Mutating a nanobody against a bacterial response regulator

Target, a bacterial response regulator: MGRLALDDGARKVLVVDDDADWREFLRVSLEDLGYETTEAADGQEALDSLKRGERFGVMLLDLNMPGMSGLEVVEKLPRAATTPRIVFLTSAAAQDVGSALMSGPHYYLPKGASRDQLSLLLQSLGV

Starting nanobody, numbered sequentially along the chain: QVQLQESGGGLVQAGGSLRLSCTTSGRTFSIPVLSWFRQAPGEEREFVGAILLLFDEIYYADSVKGRFTISRDNAKNTFYLQMNSLKTEDTAVYYCAAPAKVKTSGRSRIYLYWGQGTQVTVSS

In silico complex, binder last:
Amino acid sequence: MGRLALDDGARKVLVVDDDADWREFLRVSLEDLGYETTEAADGQEALDSLKRGERFGVMLLDLNMPGMSGLEVVEKLPRAATTPRIVFLTSAAAQDVGSALMSGPHYYLPKGASRDQLSLLLQSLGV
Amino acid sequence: QVQLQESGGGLVQAGGSLRLSCTTSGRTFSIPVLSWFRQAPGEEREFVGAILLLFDEIYYADSVKGRFTISRDNAKNTFYLQMNSLKTEDTAVYYCAAPAKVKTSGRSRIYLYWGQGTQVTVSS
């Protein structure tokens, strides 16, 4: 599915994680793979980006953030046809993964995943 | 469309073992995670474990860690829950679930699919 598309936001990824080092790894890896990235250091920044009307194909969303959790971000997402596909970033306890699985049909990327594994996941999403 | 079918449930004595199967059909190569949940009468559905298929990373609930093992057989499109050292508290209907991508009216959407469940009863 990795075909180039001309639609708005298909190659854009929102990276939401309070860990600056992990955000940087993801940004560099995604840009090397040809994606355009926007970063958010917390859930409110992520929601603000979406509220401004910027469109993303995928949101990589840390499940376990201080303040607003990844699950809380998903609960607060604007209802729109252009809501990005969610990939939860997990190094979290099994209970957090269980709660995320019950919240909807989402995808998961373990922290520590390689650049190649990130690429495979994105291809499976069709971005 | 993805279809999930659990099997292998039954009656077993405490301390025994049982292996559940979840057979997937349809678009199995597009399933990124498969999970097991269980529900005892009068209780909410409880997470048992999950496998992240692209990463072979497996998560278990604390209540089953060390006793239950998730595995898969790609040739048979089948996922297993091996349950050892069973306790009466493990009595429940067990479900497998997976998100899967479905194309509707030219758009792709992701839905969470559940099997019908298989009963496990652990007697003392």

All structures and binding changes described here were predicted by computation, and none was confirmed by measurement.

Round 1. The nanobody with valine in place of Leu52 and arginine in place of Glu57 was predicted to bind far less avidly than the starting design. Both original CDR2 residues had rested against target Pro110, with Leu52 also meeting target Tyr108. The variant could not be placed reliably on the target, leaving the cause unclear, and the starting design remained the current lead.

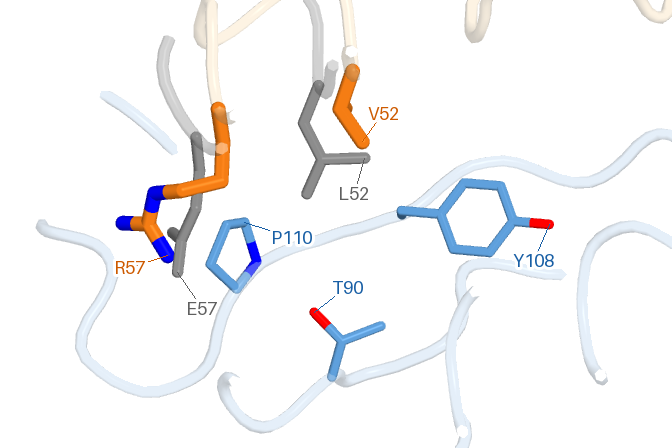
Valine in place of Leu52 and arginine in place of Glu57, with old side chains gray, new ones orange, and target Thr90, Tyr108 and Pro110 blue. Here and below, any dashes link polar atoms that lie close in one sampled model; the text goes by what most predictions agree on, which may be fewer bonds.

Round 2. The computed effect of tyrosine in place of Glu57 and phenylalanine in place of Tyr59 was to weaken binding. In the current lead, these CDR2 positions met target Pro110, Ala94 and Val97. No dependable model emerged to show whether the added ring, lost charge or missing hydroxyl mattered, and both mutations were dropped.

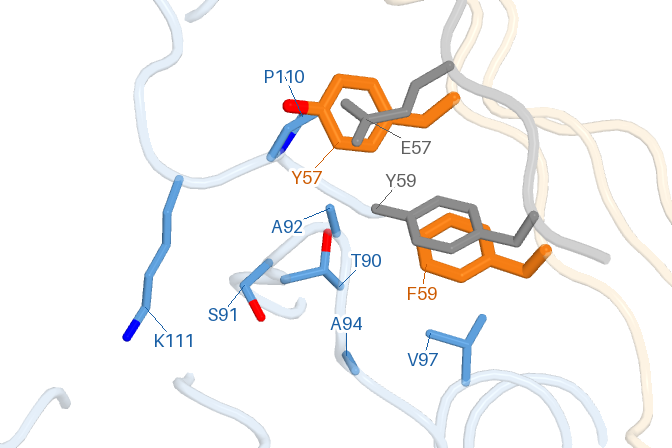
Tyrosine in place of Glu57 and phenylalanine in place of Tyr59, with target Thr90, Ala94, Val97 and Pro110.

Round 3. Glutamine in place of Pro32, with aspartate in place of Lys101, was expected to improve binding. In CDR3, Lys101 had only grazed the target, whereas Asp101 formed a salt bridge with target Arg85 and a hydrogen bond to target Tyr107. In CDR1, Gln32 kept contact with Tyr107 and reached target Leu121. Elsewhere, binder Tyr59 and Ser108 gained hydrogen bonds to target Thr90 and Arg85, respectively. An acid plausibly suited the nearby arginine better than lysine had, though neither mutation was tested alone. Both were carried forward.

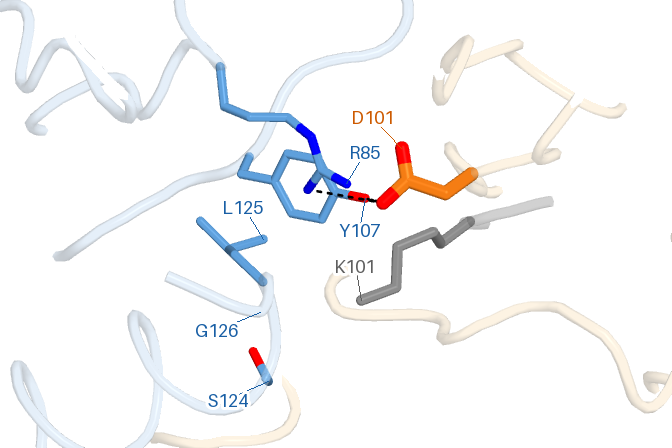
Aspartate in place of Lys101, with target Arg85, Tyr107 and Ser124.

Round 4. With leucine in place of both Ser108 and Ile110, the nanobody was modelled to bind more tightly. In CDR3, Leu108 gave up serine's hydrogen bond and merely brushed target Arg85 and Leu125, while Leu110 covered target Pro105, His106 and Tyr107 as isoleucine had. These contacts did not explain the gain. Both leucines joined the current lead.

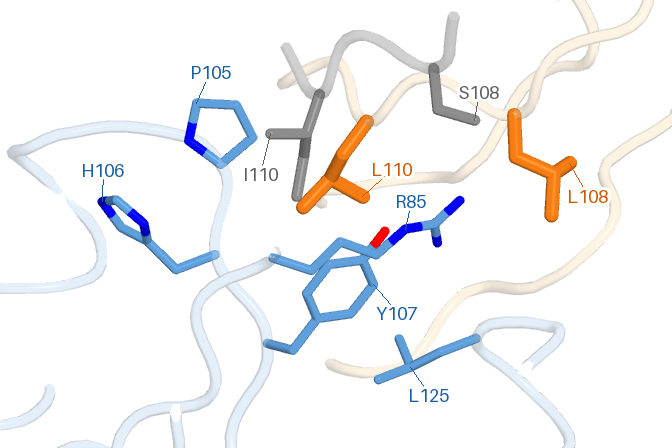
Leucine in place of Ser108 and of Ile110, with target Arg85, Pro105, His106 and Tyr107.

Round 5. The variant with proline in place of Leu108 and tryptophan in place of Leu112 was predicted to bind about as well as the current lead. The large ring extended this CDR3 contact from target Pro105 to Leu101 and Gly104, while Pro108 stayed marginal. However, binder Val33 and Phe37 lost their hold on Leu101, so gains and losses may have cancelled. Neither mutation was kept.

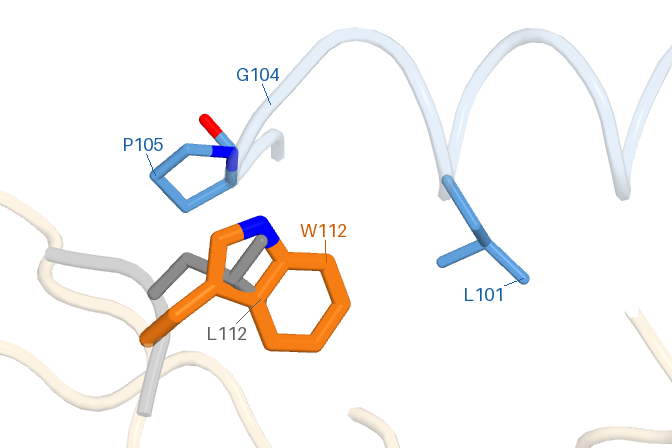
Tryptophan in place of Leu112, with target Leu101, Gly104 and Pro105.

Round 6. The modelled effect of tyrosine in place of both Ser30 and Leu52 was to weaken binding greatly. Tyr30 gained CDR1 contacts with target Tyr107 and Leu125, but Tyr52 traded target Pro110 for Val97. Binder Val33 also lost target Tyr108, Glu57 lost Pro110, and Tyr59 lost its hydrogen bond to Thr90. A bulky ring at position 52 may have displaced its neighbours, and the pair was discarded.

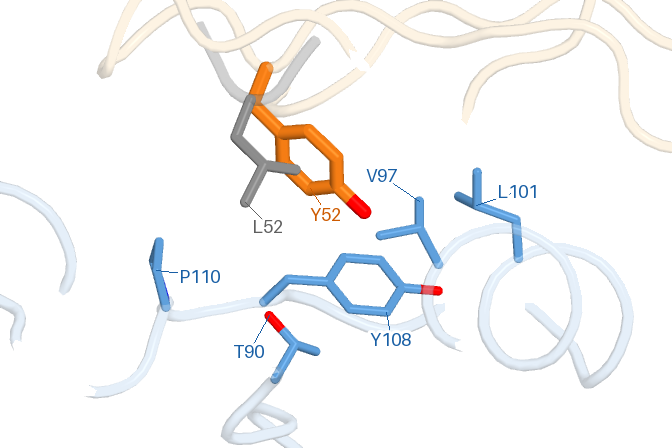
Tyrosine in place of Leu52, with target Val97, Tyr108 and Pro110.

Round 7. Valine in place of Leu52, with glycine in place of Asp101, was expected to weaken binding sharply. The bound arrangement was too uncertain to interpret. Valine may have been too short to span target Tyr108 and Pro110, consistent with round 1, but glycine also removed the side chain that bonded to target Tyr107. The current lead stood.

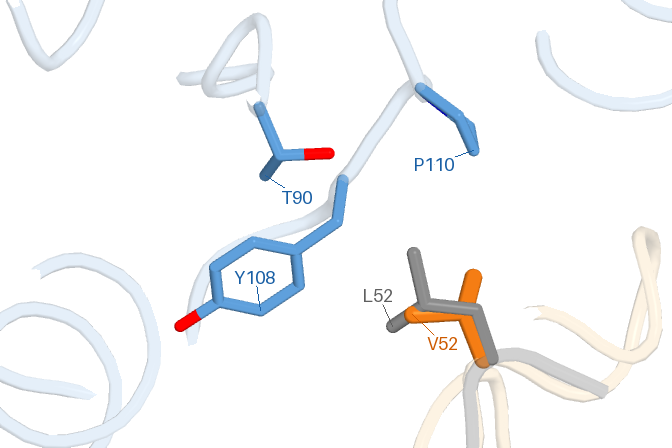
Valine in place of Leu52, with target Thr90, Tyr108 and Pro110.

Round 8. With tryptophan in place of Tyr59 and leucine in place of Asp101, the nanobody was predicted to bind far more loosely. The original residues had made hydrogen bonds to target Thr90 and Tyr107, respectively. Losing both the hydroxyl and the carboxylate was a plausible cause, but no trustworthy complex was available to check this. Neither mutation was retained.

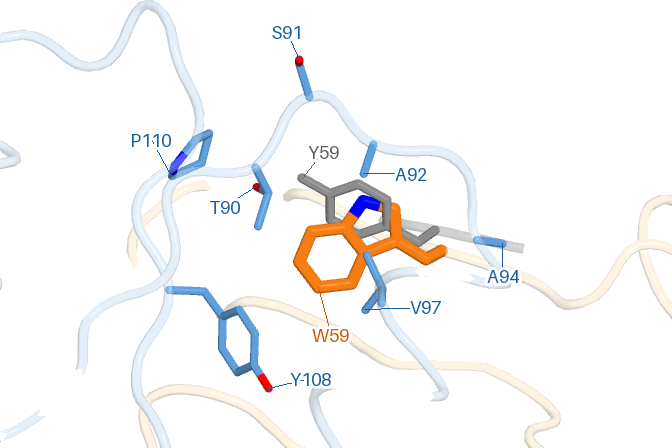
Tryptophan in place of Tyr59, with target Thr90, Ala92, Ala94 and Val97.

Round 9. The variant with glycine in place of Ser30 and asparagine in place of Asp101 was expected to bind about as avidly as the current lead. Gly30 lost only a faint contact with target Ser124, and Asn101 preserved the hydrogen bond to target Tyr107. This suggested that hydrogen bonding mattered more than charge at binder position 101. The current lead was unchanged.

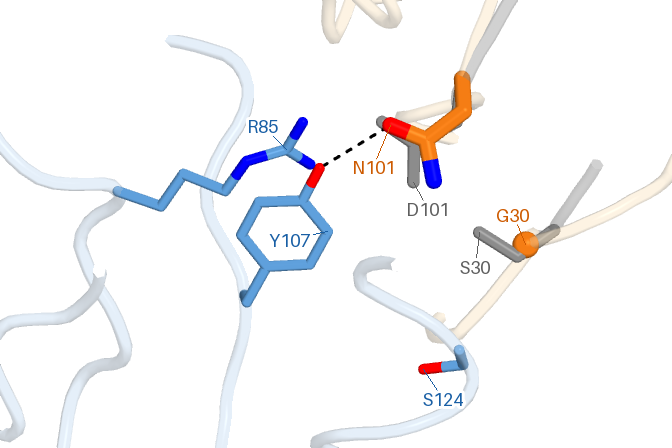
Glycine in place of Ser30 and asparagine in place of Asp101, with target Arg85, Tyr107 and Ser124.

Round 10. The predicted effect of isoleucine in place of Gln32 and proline in place of Leu108 was to weaken binding. In this comparison, Gln32 had bonded to the backbone of target Tyr108, whereas nonpolar Ile32 simply lay against target Tyr107. Pro108 made no lasting contact, and binder Val33 lost target Leu101. Since Pro108 had also appeared in the neutral round 5, the missing amide seemed the likelier cause. Both were dropped.

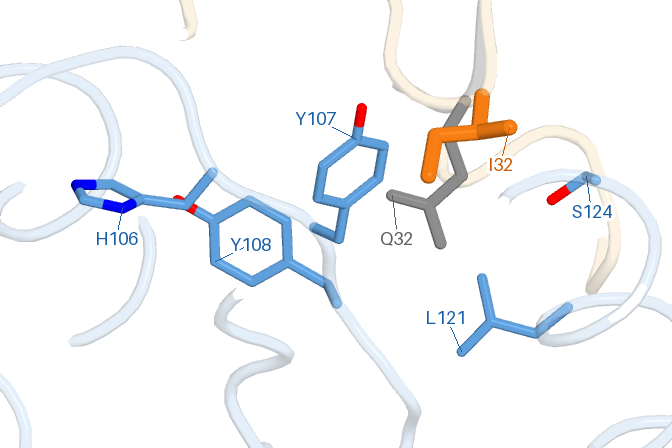
Isoleucine in place of Gln32, with target Tyr107, Tyr108 and Leu121.

Round 11. Asparagine in place of Pro99, with leucine in place of Tyr111, was expected to improve binding. In CDR3, Pro99 had leaned on target Pro105, whereas Asn99 made a hydrogen bond to the backbone of target His106. Binder position 111 only skimmed Pro105 before and after, so the new bond was the more plausible explanation, although it was not isolated. Both mutations were carried forward.

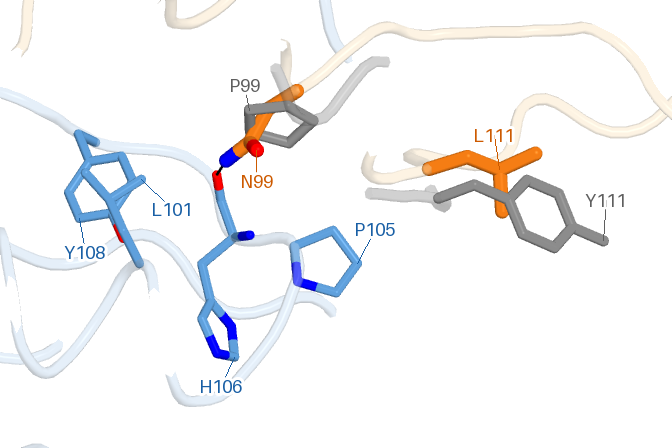
Asparagine in place of Pro99 and leucine in place of Tyr111, with target Pro105 and His106.

Round 12. With asparagine in place of Gln32 and isoleucine in place of Leu108, the nanobody was modelled to bind much like the current lead. The shorter amide scarcely reached target Tyr107, and Ile108 had no consistent partner. Binder Asn99 and Leu112 gained contact with target Pro105, perhaps compensating. Neither mutation was adopted.

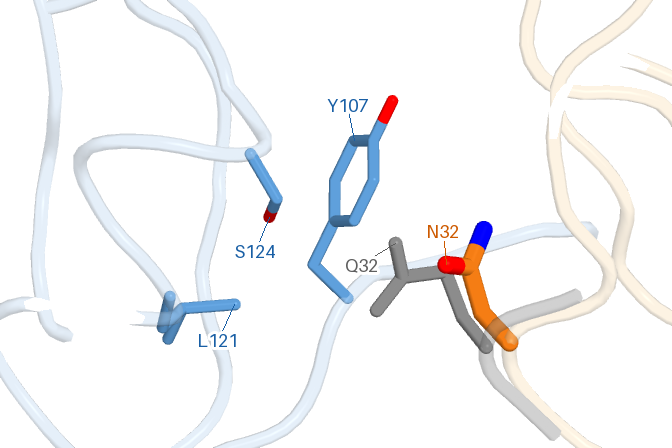
Asparagine in place of Gln32, with target Tyr107, Leu121 and Ser124.

Round 13. The variant with leucine in place of Tyr59 and glutamine in place of Asp101 was predicted to bind about as well as the current lead. Leu59 kept contact with target Val97 but lost tyrosine's hydrogen bonds to target Thr90 and the Ser91 backbone. The longer Gln101 still bonded to target Tyr107 and added a bond to the backbone of target Ser124, possibly offsetting that loss. The current lead stayed.

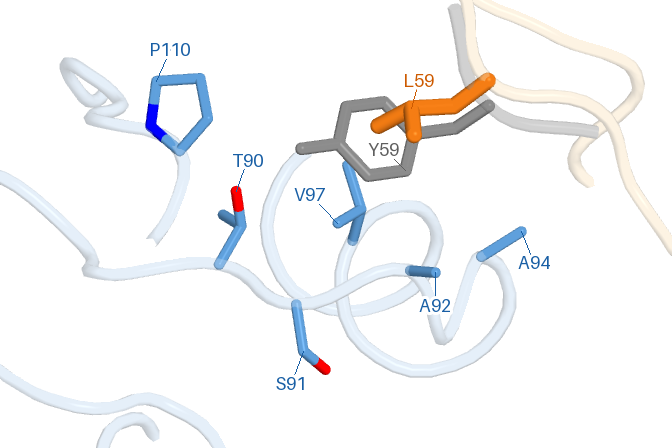
Leucine in place of Tyr59, with target Thr90, Ser91 and Val97.

Round 14. The computed effect of proline in place of Leu54 and lysine in place of Leu111 was to weaken binding. Leu54 in CDR2 had nestled against Leu120 and Leu121 on a target helix, and proline held neither. Lys111 remained peripheral, while other contacts disappeared, including the bond from binder Asn99 to target His106. Lost hydrophobic packing or an altered loop shape could have been responsible, and the pair was set aside.

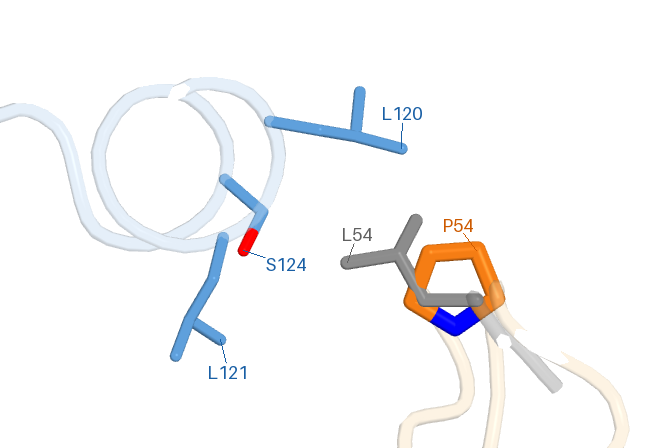
Proline in place of Leu54, with target Leu120, Leu121 and Ser124.

Round 15. Isoleucine in place of Leu54, with leucine in place of Tyr59, was expected to weaken binding. Ile54 retained target Leu121 but missed Leu120, and Leu59 again lacked the bonds to target Thr90 and Ser91. Unlike in round 13, no new contact appeared, which may explain the different outcome. Neither mutation was kept.

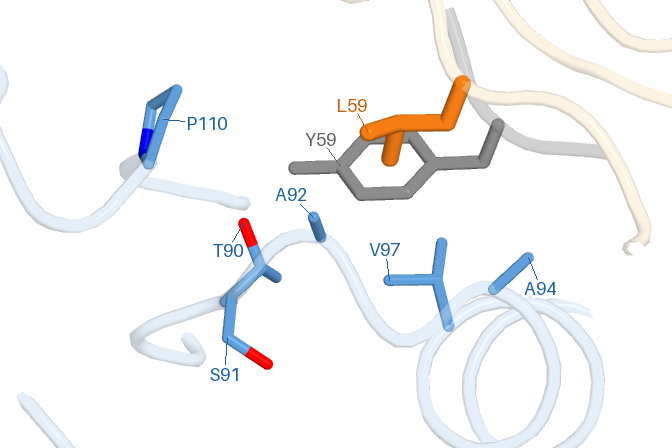
Leucine in place of Tyr59, with target Thr90, Ser91, Ala92 and Val97.

Round 16. With arginine in place of Lys103 and glutamate in place of Leu112, the nanobody was predicted to bind more tightly. In CDR3, position 103 had no stable target partner either way. Glu112 settled against target Pro105, which leucine had only brushed, and binder Asn99 also gained contact there. Closer packing may have helped, but the contacts revealed no role for the new charge. Both mutations were kept.

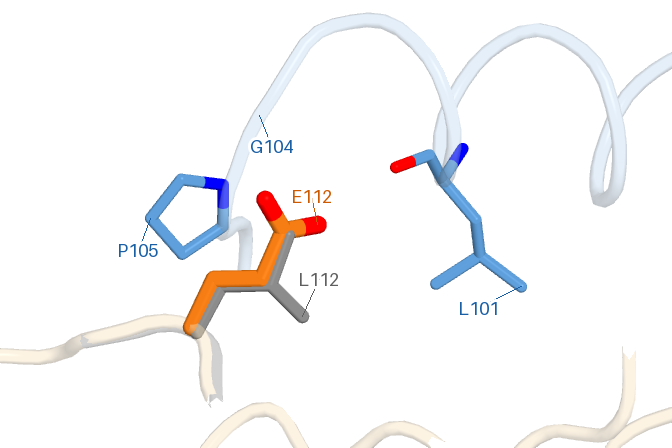
Glutamate in place of Leu112, with target Leu101, Gly104 and Pro105.

The best design overall came from round 16 and carried Gln32, Asn99, Asp101, Arg103, Leu108, Leu110, Leu111 and Glu112. It was predicted to bind far better than the starting nanobody, with a confidently modelled interface.

Final nanobody: QVQLQESGGGLVQAGGSLRLSCTTSGRTFSIQVLSWFRQAPGEEREFVGAILLLFDEIYYADSVKGRFTISRDNAKNTFYLQMNSLKTEDTAVYYCAANADVRTSGRLRLLEYWGQGTQVTVSS

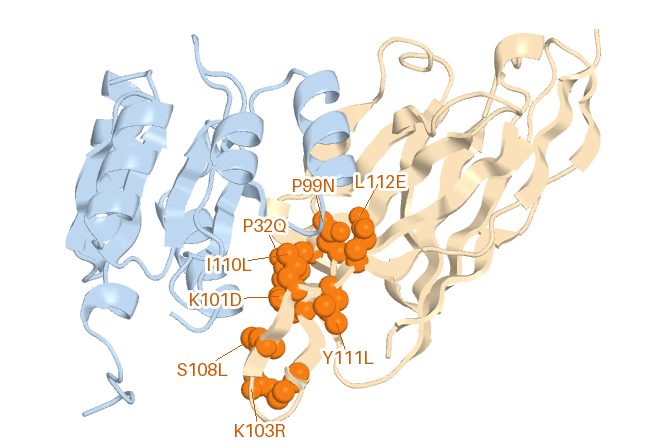
The whole final complex, with the target pale blue, the binder pale orange, and side chains that differ from the start as orange spheres.

The predictions favored a hydrophobic interface supported by well-placed hydrogen bonds. Binder Val33, Phe37 and Phe47, which were never varied, covered the target helix around Leu101. Leucine suited binder position 52, against target Tyr108 and Pro110, and position 54, against target Leu120 and Leu121, with the unvaried Phe55 alongside. Binder Leu110 covered target Pro105 through Tyr107, and Glu112 also met Pro105.

Among polar contacts, the predictions favored asparagine at binder position 99, for the target His106 backbone, and an acid or amide at 101, for target Tyr107. They also supported an amide at 32 and tyrosine at 59, the latter bonding to target Thr90 and Ser91, although Leu59 was tolerated alongside Gln101. The binder changes to avoid were valine or tyrosine at 52, proline or isoleucine at 54, other aromatic rings at 59, isoleucine at 32, and glycine or leucine at 101. Because mutations always came in pairs, each of these preferences remained an inference.